# Shaping a minibinder against a DUF433 protein

The target is a DUF433 domain-containing protein from Saliphagus: MTITSDEEVLGGEPRIEGTRIAVRHVAGKVIDAGHPPAYVADQLDCSLASVYEALSYYYDNPEEMRAADRANAAAFERVRDSSIKPKEPIS

The starting design is a 67-residue minibinder: SKIDRVILPLPGAKRLYEVVYFPDENGKGNALIMLAGLIDQIVPDITEEEAREIARRNGIKFRNYWQ

Structure prediction before any mutation:
Amino acid sequence: MTITSDEEVLGGEPRIEGTRIAVRHVAGKVIDAGHPPAYVADQLDCSLASVYEALSYYYDNPEEMRAADRANAAAFERVRDSSIKPKEPIS
Amino acid sequence: SKIDRVILPLPGAKRLYEVVYFPDENGKGNALIMLAGLIDQIVPDITEEEAREIARRNGIKFRNYWQ
């Protein structure tokens, strides 16, 4: 299987070809949450081989992964900061 | 319309998706279609009712960010 990027899918994040499963989805589940690769493959409905390809890409491309993480966080913060927070009780 | 343009090919991954709604002025706001913490799609300038319909139509979770 192949890792690919398209600007029109997930903002250009590297992903498992033929899916919307980003390399960072796999890395988050396996590395950050500590789940076994086979469990993650089942959870994401992709092959175990694809999980290992995504992990290989993650470890081989650390600067790209950090840039993708920053871009996602920045996009989320922009939407959150433009939102109108509901009125909260004064404590 | 905007709701009809949201297409989520979710073969067996529905539990990982979530619509997160960020209200704004005049009863409108942004809906973020999230997959496992990553932004998959941003649907701007829609009502909370419309965002809930996106979630319902696609069989995925809905959350108003501030609630």
């Amino acid at each position: 299987m192949t890792i690919t990027s398209d600007e029109e899918v997930l903002g250009g994040e590297p992903r498992i070809e033929g899916t919307r499963i980003a390399v960072r989805h796999v890395a988050g589940k396996v590395i950050d949450a500590g789940h076994p690769p086979a469990y993650v493959a089942d959870q994401l409905d992709c092959s175990l081989a694809s999980v290992y390809e995504a992990l290989s890409y993650y470890y081989d491309n650390p600067e790209e992964m950090r840039a993708a993480d920053r871009a996602n966080a920045a996009a989320f913060e922009r939407v959150r900061d433009s939102s109108i927070k509901p009125k909260e009780p004064i404590s | 319309s905007k709701i009809d343009r949201v297409i989520l090919p979710l073969p067996g991954a529905k539990r990982l998706y979530e619509v997160v709604y960020f209200p704004d002025e005049n009863g409108k706001g942004n809906a973020l279609i999230m997959l496992a913490g990553l932004i998959d799609q941003i649907v701007p300038d829609i009502t909370e009712e419309e965002a809930r319909e996106i979630a319902r139509r696609n069989g995925i979770k809905f959350r108003n960010y501030w609630q």

The binder's three strands lie against a target helix bearing N72, A75, F76, V79 and R80, and against the loop that follows, S83 to P86. Binder loops and parts of the second and third strands also reach a more polar region around target R20, R24, H25 and Q43. All structures, and every gain, loss or neutral effect described here, are computational estimates rather than measurements.

Each design is made from, and compared with, the best one so far, called the reference. Substitutions carry forward only when a design becomes the reference.

## The F76 helix and the loop beyond it

The first substitution is L32->N, on the binder's second strand, where leucine rests against target F76 and V79. The calculation strongly disfavors it. No reliable bound arrangement emerges, so new contacts cannot be assigned. A polar amide is probably a poor partner for these hydrophobic side chains.

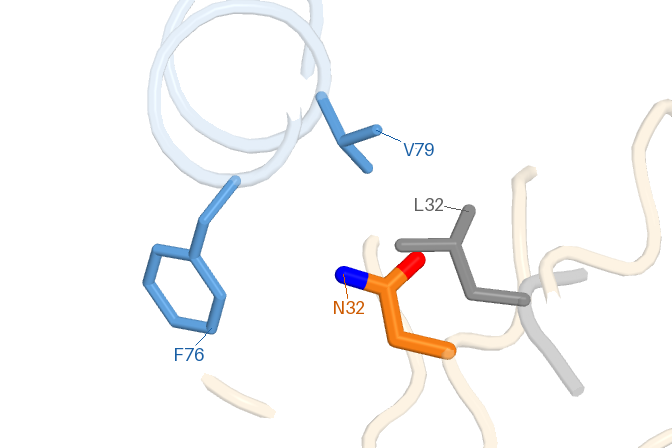
L32->N beside target F76 and V79, with the old side chain in gray, the new one in orange and target residues in blue. Throughout, dashed lines are the polar contacts of just the one model drawn; the text goes by what most predictions agree on, which may be fewer bonds.

W66->F alters a binder loop residue that touches target R80, S83, K85 and P86 and hydrogen-bonds to S83. The design is a poorer predicted binder. Phenylalanine lies along target S83 to P86 but has no side-chain donor for S83, a likely cause of the decline. The backbone bond from binder P23 to that serine also disappears.

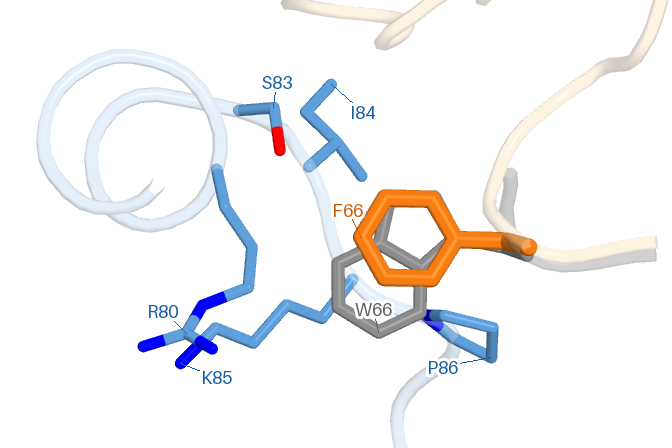
W66->F with target R80 and S83 to P86.

## The third strand and nearby loops

L38->S/I42->H/Y65->D changes three binder positions. In the reference, L38 contacts target R24, H25 and N72, I42 grazes V79, and the loop residue Y65 leans on F76 and R80. The combination is disfavored by the calculation. S38 hydrogen-bonds to target R24 and H25, H42 finds no lasting partner, and D65 forms a salt bridge with target R80, while binder L16, P23 and E25 lose contacts. The new polar bonds may not repay the lost packing, but no single substitution can be blamed.

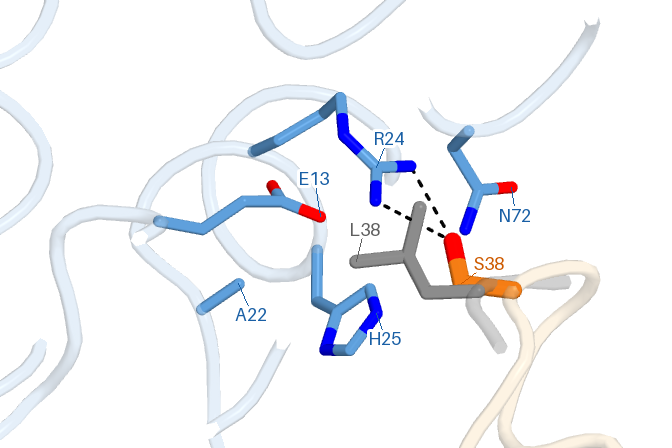
L38->S with target R24, H25 and N72 among its neighbors.

G37->P replaces a glycine just before the binder's third strand, in marginal contact with target N72. The calculation favors this design, and it becomes the reference. The backbone at position 37 now hydrogen-bonds to N72. Binder R15 gains a bond to target Q43, although packing against target L44 and L10 is lost. Proline restricts backbone motion and may hold the loop in a shape suited to N72.

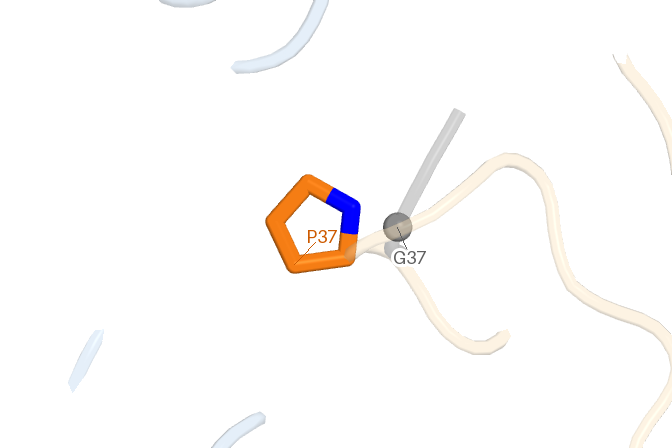
G37->P in its binder loop.

W66->Y returns to the tryptophan that bonds to target S83 and touches R80, K85 and P86. Predicted binding is essentially unchanged, and the reference stands. Tyrosine keeps the S83 bond and the contacts with K85 and P86. Binder P23 loses its bond to S83, as it does with phenylalanine, which suggests that the side-chain hydrogen bond is what separates the two replacements.

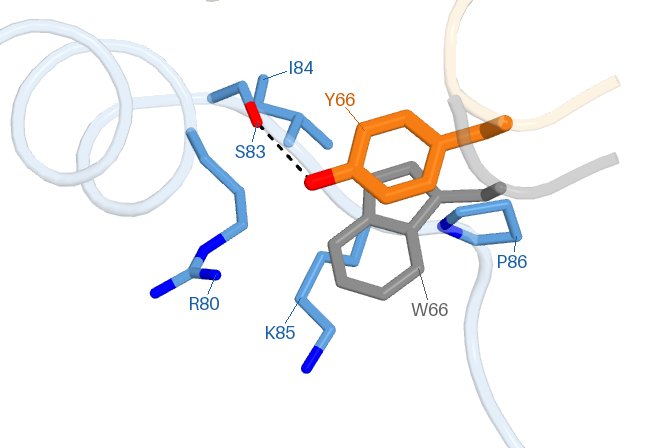
W66->Y beside target R80 and the S83 to P86 loop.

## The R20 and H25 region, and the S83 loop

P9->D/L16->D/L35->Q replaces three nonpolar binder residues. The loop residue P9 contacts target R20; L16, also in a loop, only brushes K29, Q43 and L44; and L35, on the second strand, sits against H25. The result is a better predicted binder and the new reference. D16 forms a salt bridge with target K29 and a hydrogen bond with H25. Q35 stays against H25 and bonds to the target backbone at R20, while D9 has no stable contact. Polar partners plausibly suit this basic region, although the gain belongs to the set as a whole.

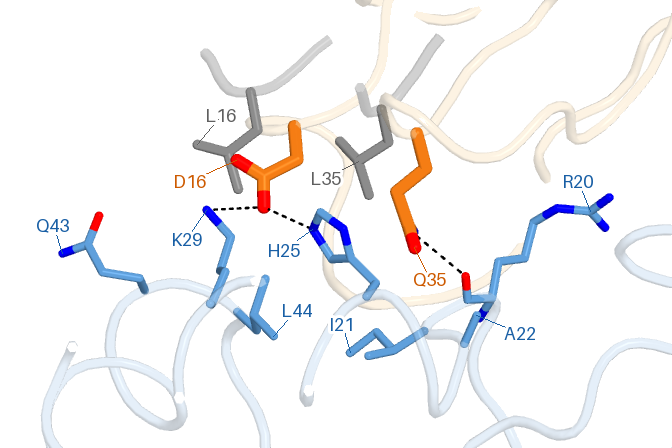
L16->D/L35->Q among target residues including R20, H25 and K29.

W66->Y is applied to this reference, in which tryptophan still meets target R80, S83, K85 and P86. The calculation shows no clear preference, so tryptophan stays. Tyrosine again contacts K85 and P86, and its hydroxyl appears to stand in for the indole NH in bonding to S83.

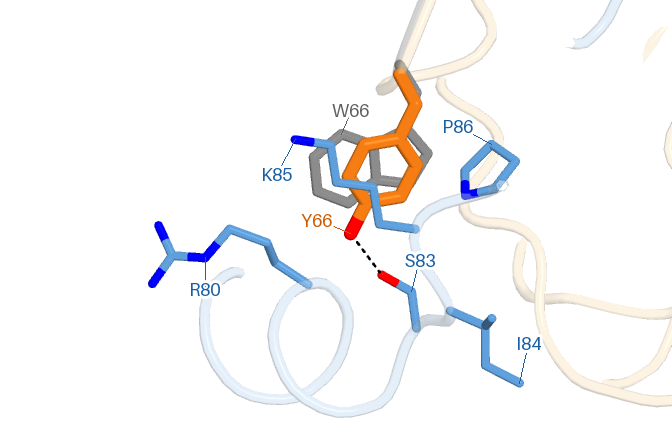
W66->Y with target R80, S83, I84, K85 and P86.

P11->Y changes a binder loop proline that lies at the fringe of target G18 and T19. The computed effect is neutral. Tyrosine settles against T19, but binder L10 loses its contact with target R20, so the changes may cancel.

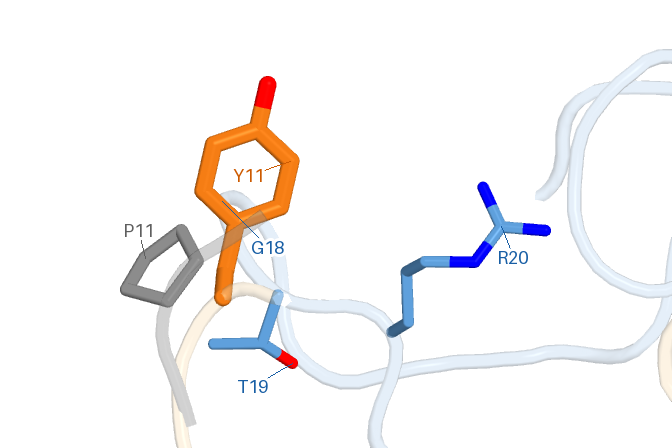
P11->Y near target G18, T19 and R20.

## The strands facing F76 to I84

L32->F places an aromatic ring where leucine meets target F76 and V79. This yields a poorer predicted binder. Phenylalanine touches the same residues, and contacts are even added elsewhere, so the contacts alone do not explain the result. Taken with L32->N, it suggests that this position needs both hydrophobicity and roughly leucine's size and shape.

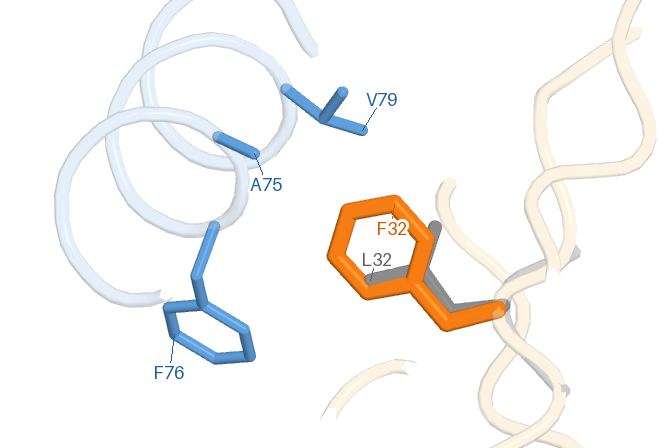
L32->F with target A75, F76 and V79.

F22->E acts on the binder's first strand, where the ring lies among target F76, V79, R80 and S83. The design is heavily disfavored by the calculation. Glutamate makes a salt bridge with R80 and a hydrogen bond with S83, but the ring's packing is gone, and binder Y65 and W66 also lose contacts. F22 probably organizes a hydrophobic cluster that these polar bonds cannot replace.

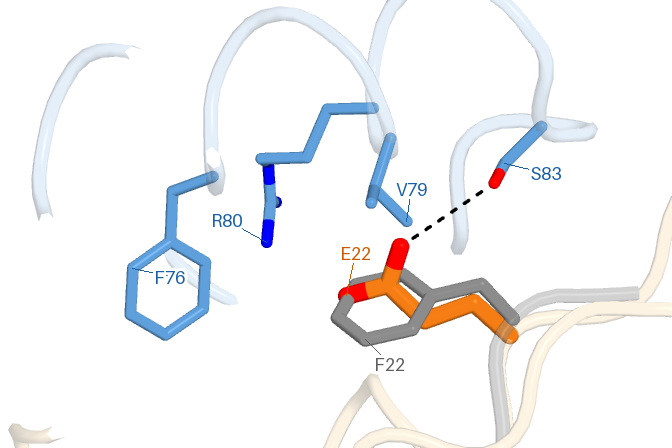
F22->E amid target F76, V79, R80 and S83.

P23->I changes the adjacent binder residue, whose backbone hydrogen-bonds to target S83 and I84. A much poorer predicted binder results. The I84 bond survives and new bonds appear elsewhere, but the S83 bond is lost. Binder F22 also parts from target F76 and R80, and binder N30 from target V79. Since W66->Y loses the same S83 bond without penalty, the likelier cause is that proline helps position the strand for packing.

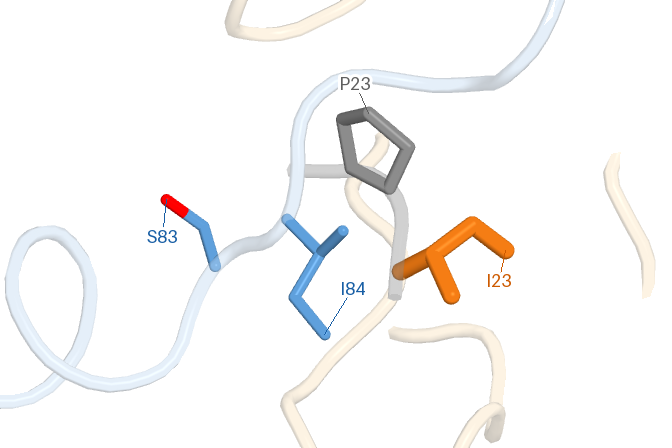
P23->I beside target S83 and I84.

## The helix bearing R24, H25 and K29

L38->Y enlarges a third-strand binder residue that, in the reference, rests on target R24. The calculation disfavors it. Tyrosine reaches both R24 and H25, but binder D16 loses its hold on H25, and binder R15 its bond to target Q43. The larger ring may disturb the neighboring polar network.

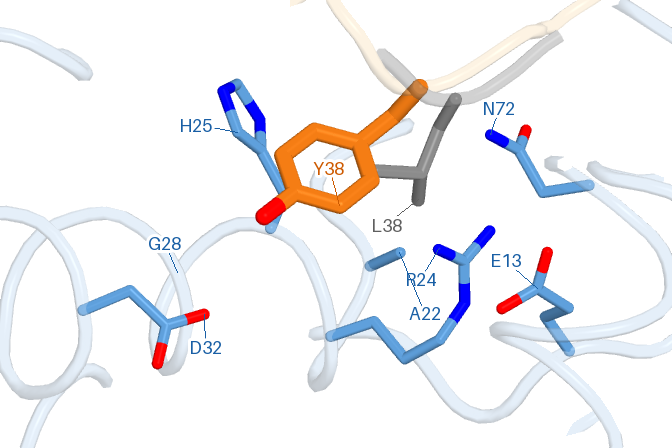
L38->Y with nearby target residues including R24, H25 and N72.

D16->V replaces the binder aspartate that pairs with target H25 and K29. This design is a poorer predicted binder. Valine can form neither the hydrogen bond nor the salt bridge and only skims K29. Because it is changed alone here, D16 can be inferred to contribute to the earlier three-residue gain.

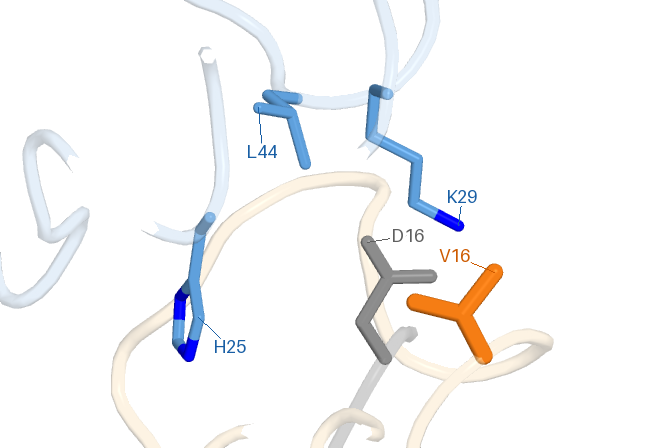
D16->V near target H25, K29 and L44.

## Loops at the edges of the site

A13->T modifies a binder loop residue in faint contact with target I21 and L44. Predicted binding stays about level. Threonine meets target Q43, perhaps offsetting the contacts that binder L10 and W66 lose with target R20 and R80, respectively.

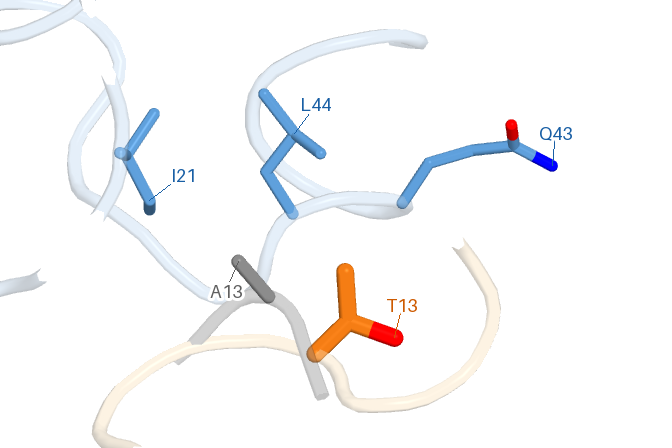
A13->T with target I21, Q43 and L44.

P11->D revisits the proline that lightly touches target G18 and T19. It is favored by the calculation and becomes the reference. Aspartate fits against target T19 and I21 and hydrogen-bonds to the backbone of R20. Binder Q35 and A36 gain bonds to target A22 and H25, respectively. A compact residue without proline's ring may let this loop seat more closely.

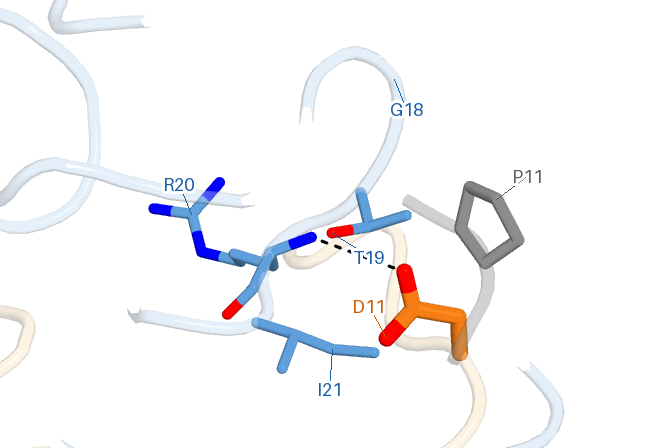
P11->D beside target G18 to I21.

D11->V exchanges that aspartate, with its contacts to target T19, R20 and I21, for an uncharged residue of similar size. The two designs are about equal in the calculation, and aspartate is retained. Valine touches T19 and bonds to the R20 backbone through its own backbone. Negative charge therefore seems unnecessary at position 11.

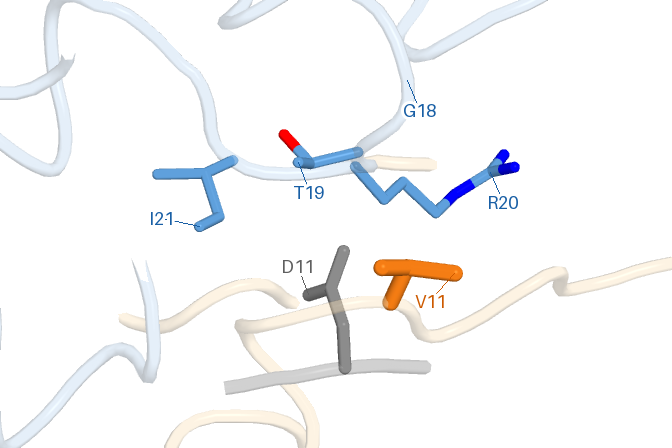
D11->V beside target G18, T19, R20 and I21.

W66->Y is now made where tryptophan bonds to target S83 and lies against K85 and P86. The predicted effect is again neutral, leaving the reference unchanged. Tyrosine preserves these interactions and adds contact with target I84, supporting the view that either hydrogen-bonding aromatic can serve.

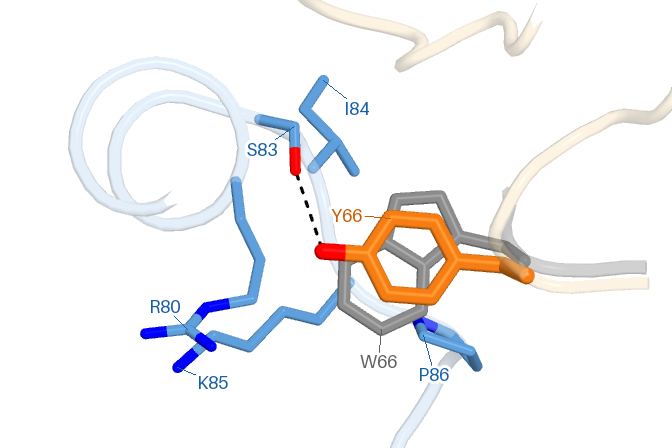
W66->Y alongside target R80 and S83 to P86.

## The whole interface

The best design carries P9->D/P11->D/L16->D/L35->Q/G37->P and is a far better predicted binder than the start, with a confidently modelled interface. Its sequence is: SKIDRVILDLDGAKRDYEVVYFPDENGKGNALIMQAPLIDQIVPDITEEEAREIARRNGIKFRNYWQ

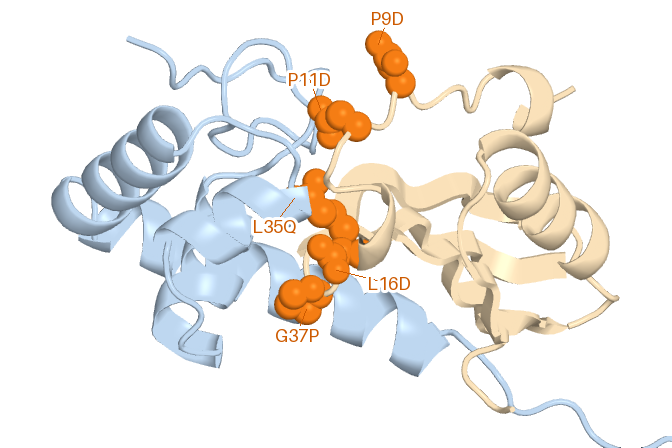
The final complex, with the target in pale blue, the binder in pale orange and side chains that differ from the start as orange spheres.

The predictions favor a hydrophobic center over target F76 and V79, with binder F22 and L32 in place and P23 supporting the first strand. Binder M34, I39 and Y65 also cover F76, although none is tested alone. At binder position 66, they favor an aromatic that can hydrogen-bond to target S83, either tryptophan or tyrosine.

On the polar side, the predictions favor aspartate at binder position 16, facing target H25 and K29, a compact residue such as aspartate or valine at 11, and proline at 37, near target N72. Binder Q35 bonds to the target backbone, but its separate value, like that of D9, is unknown. The changes to avoid, by these calculations, are polar residues at binder positions 22 and 32, bulky rings at 32 and 38, and loss of the proline at 23, even when they add new contacts.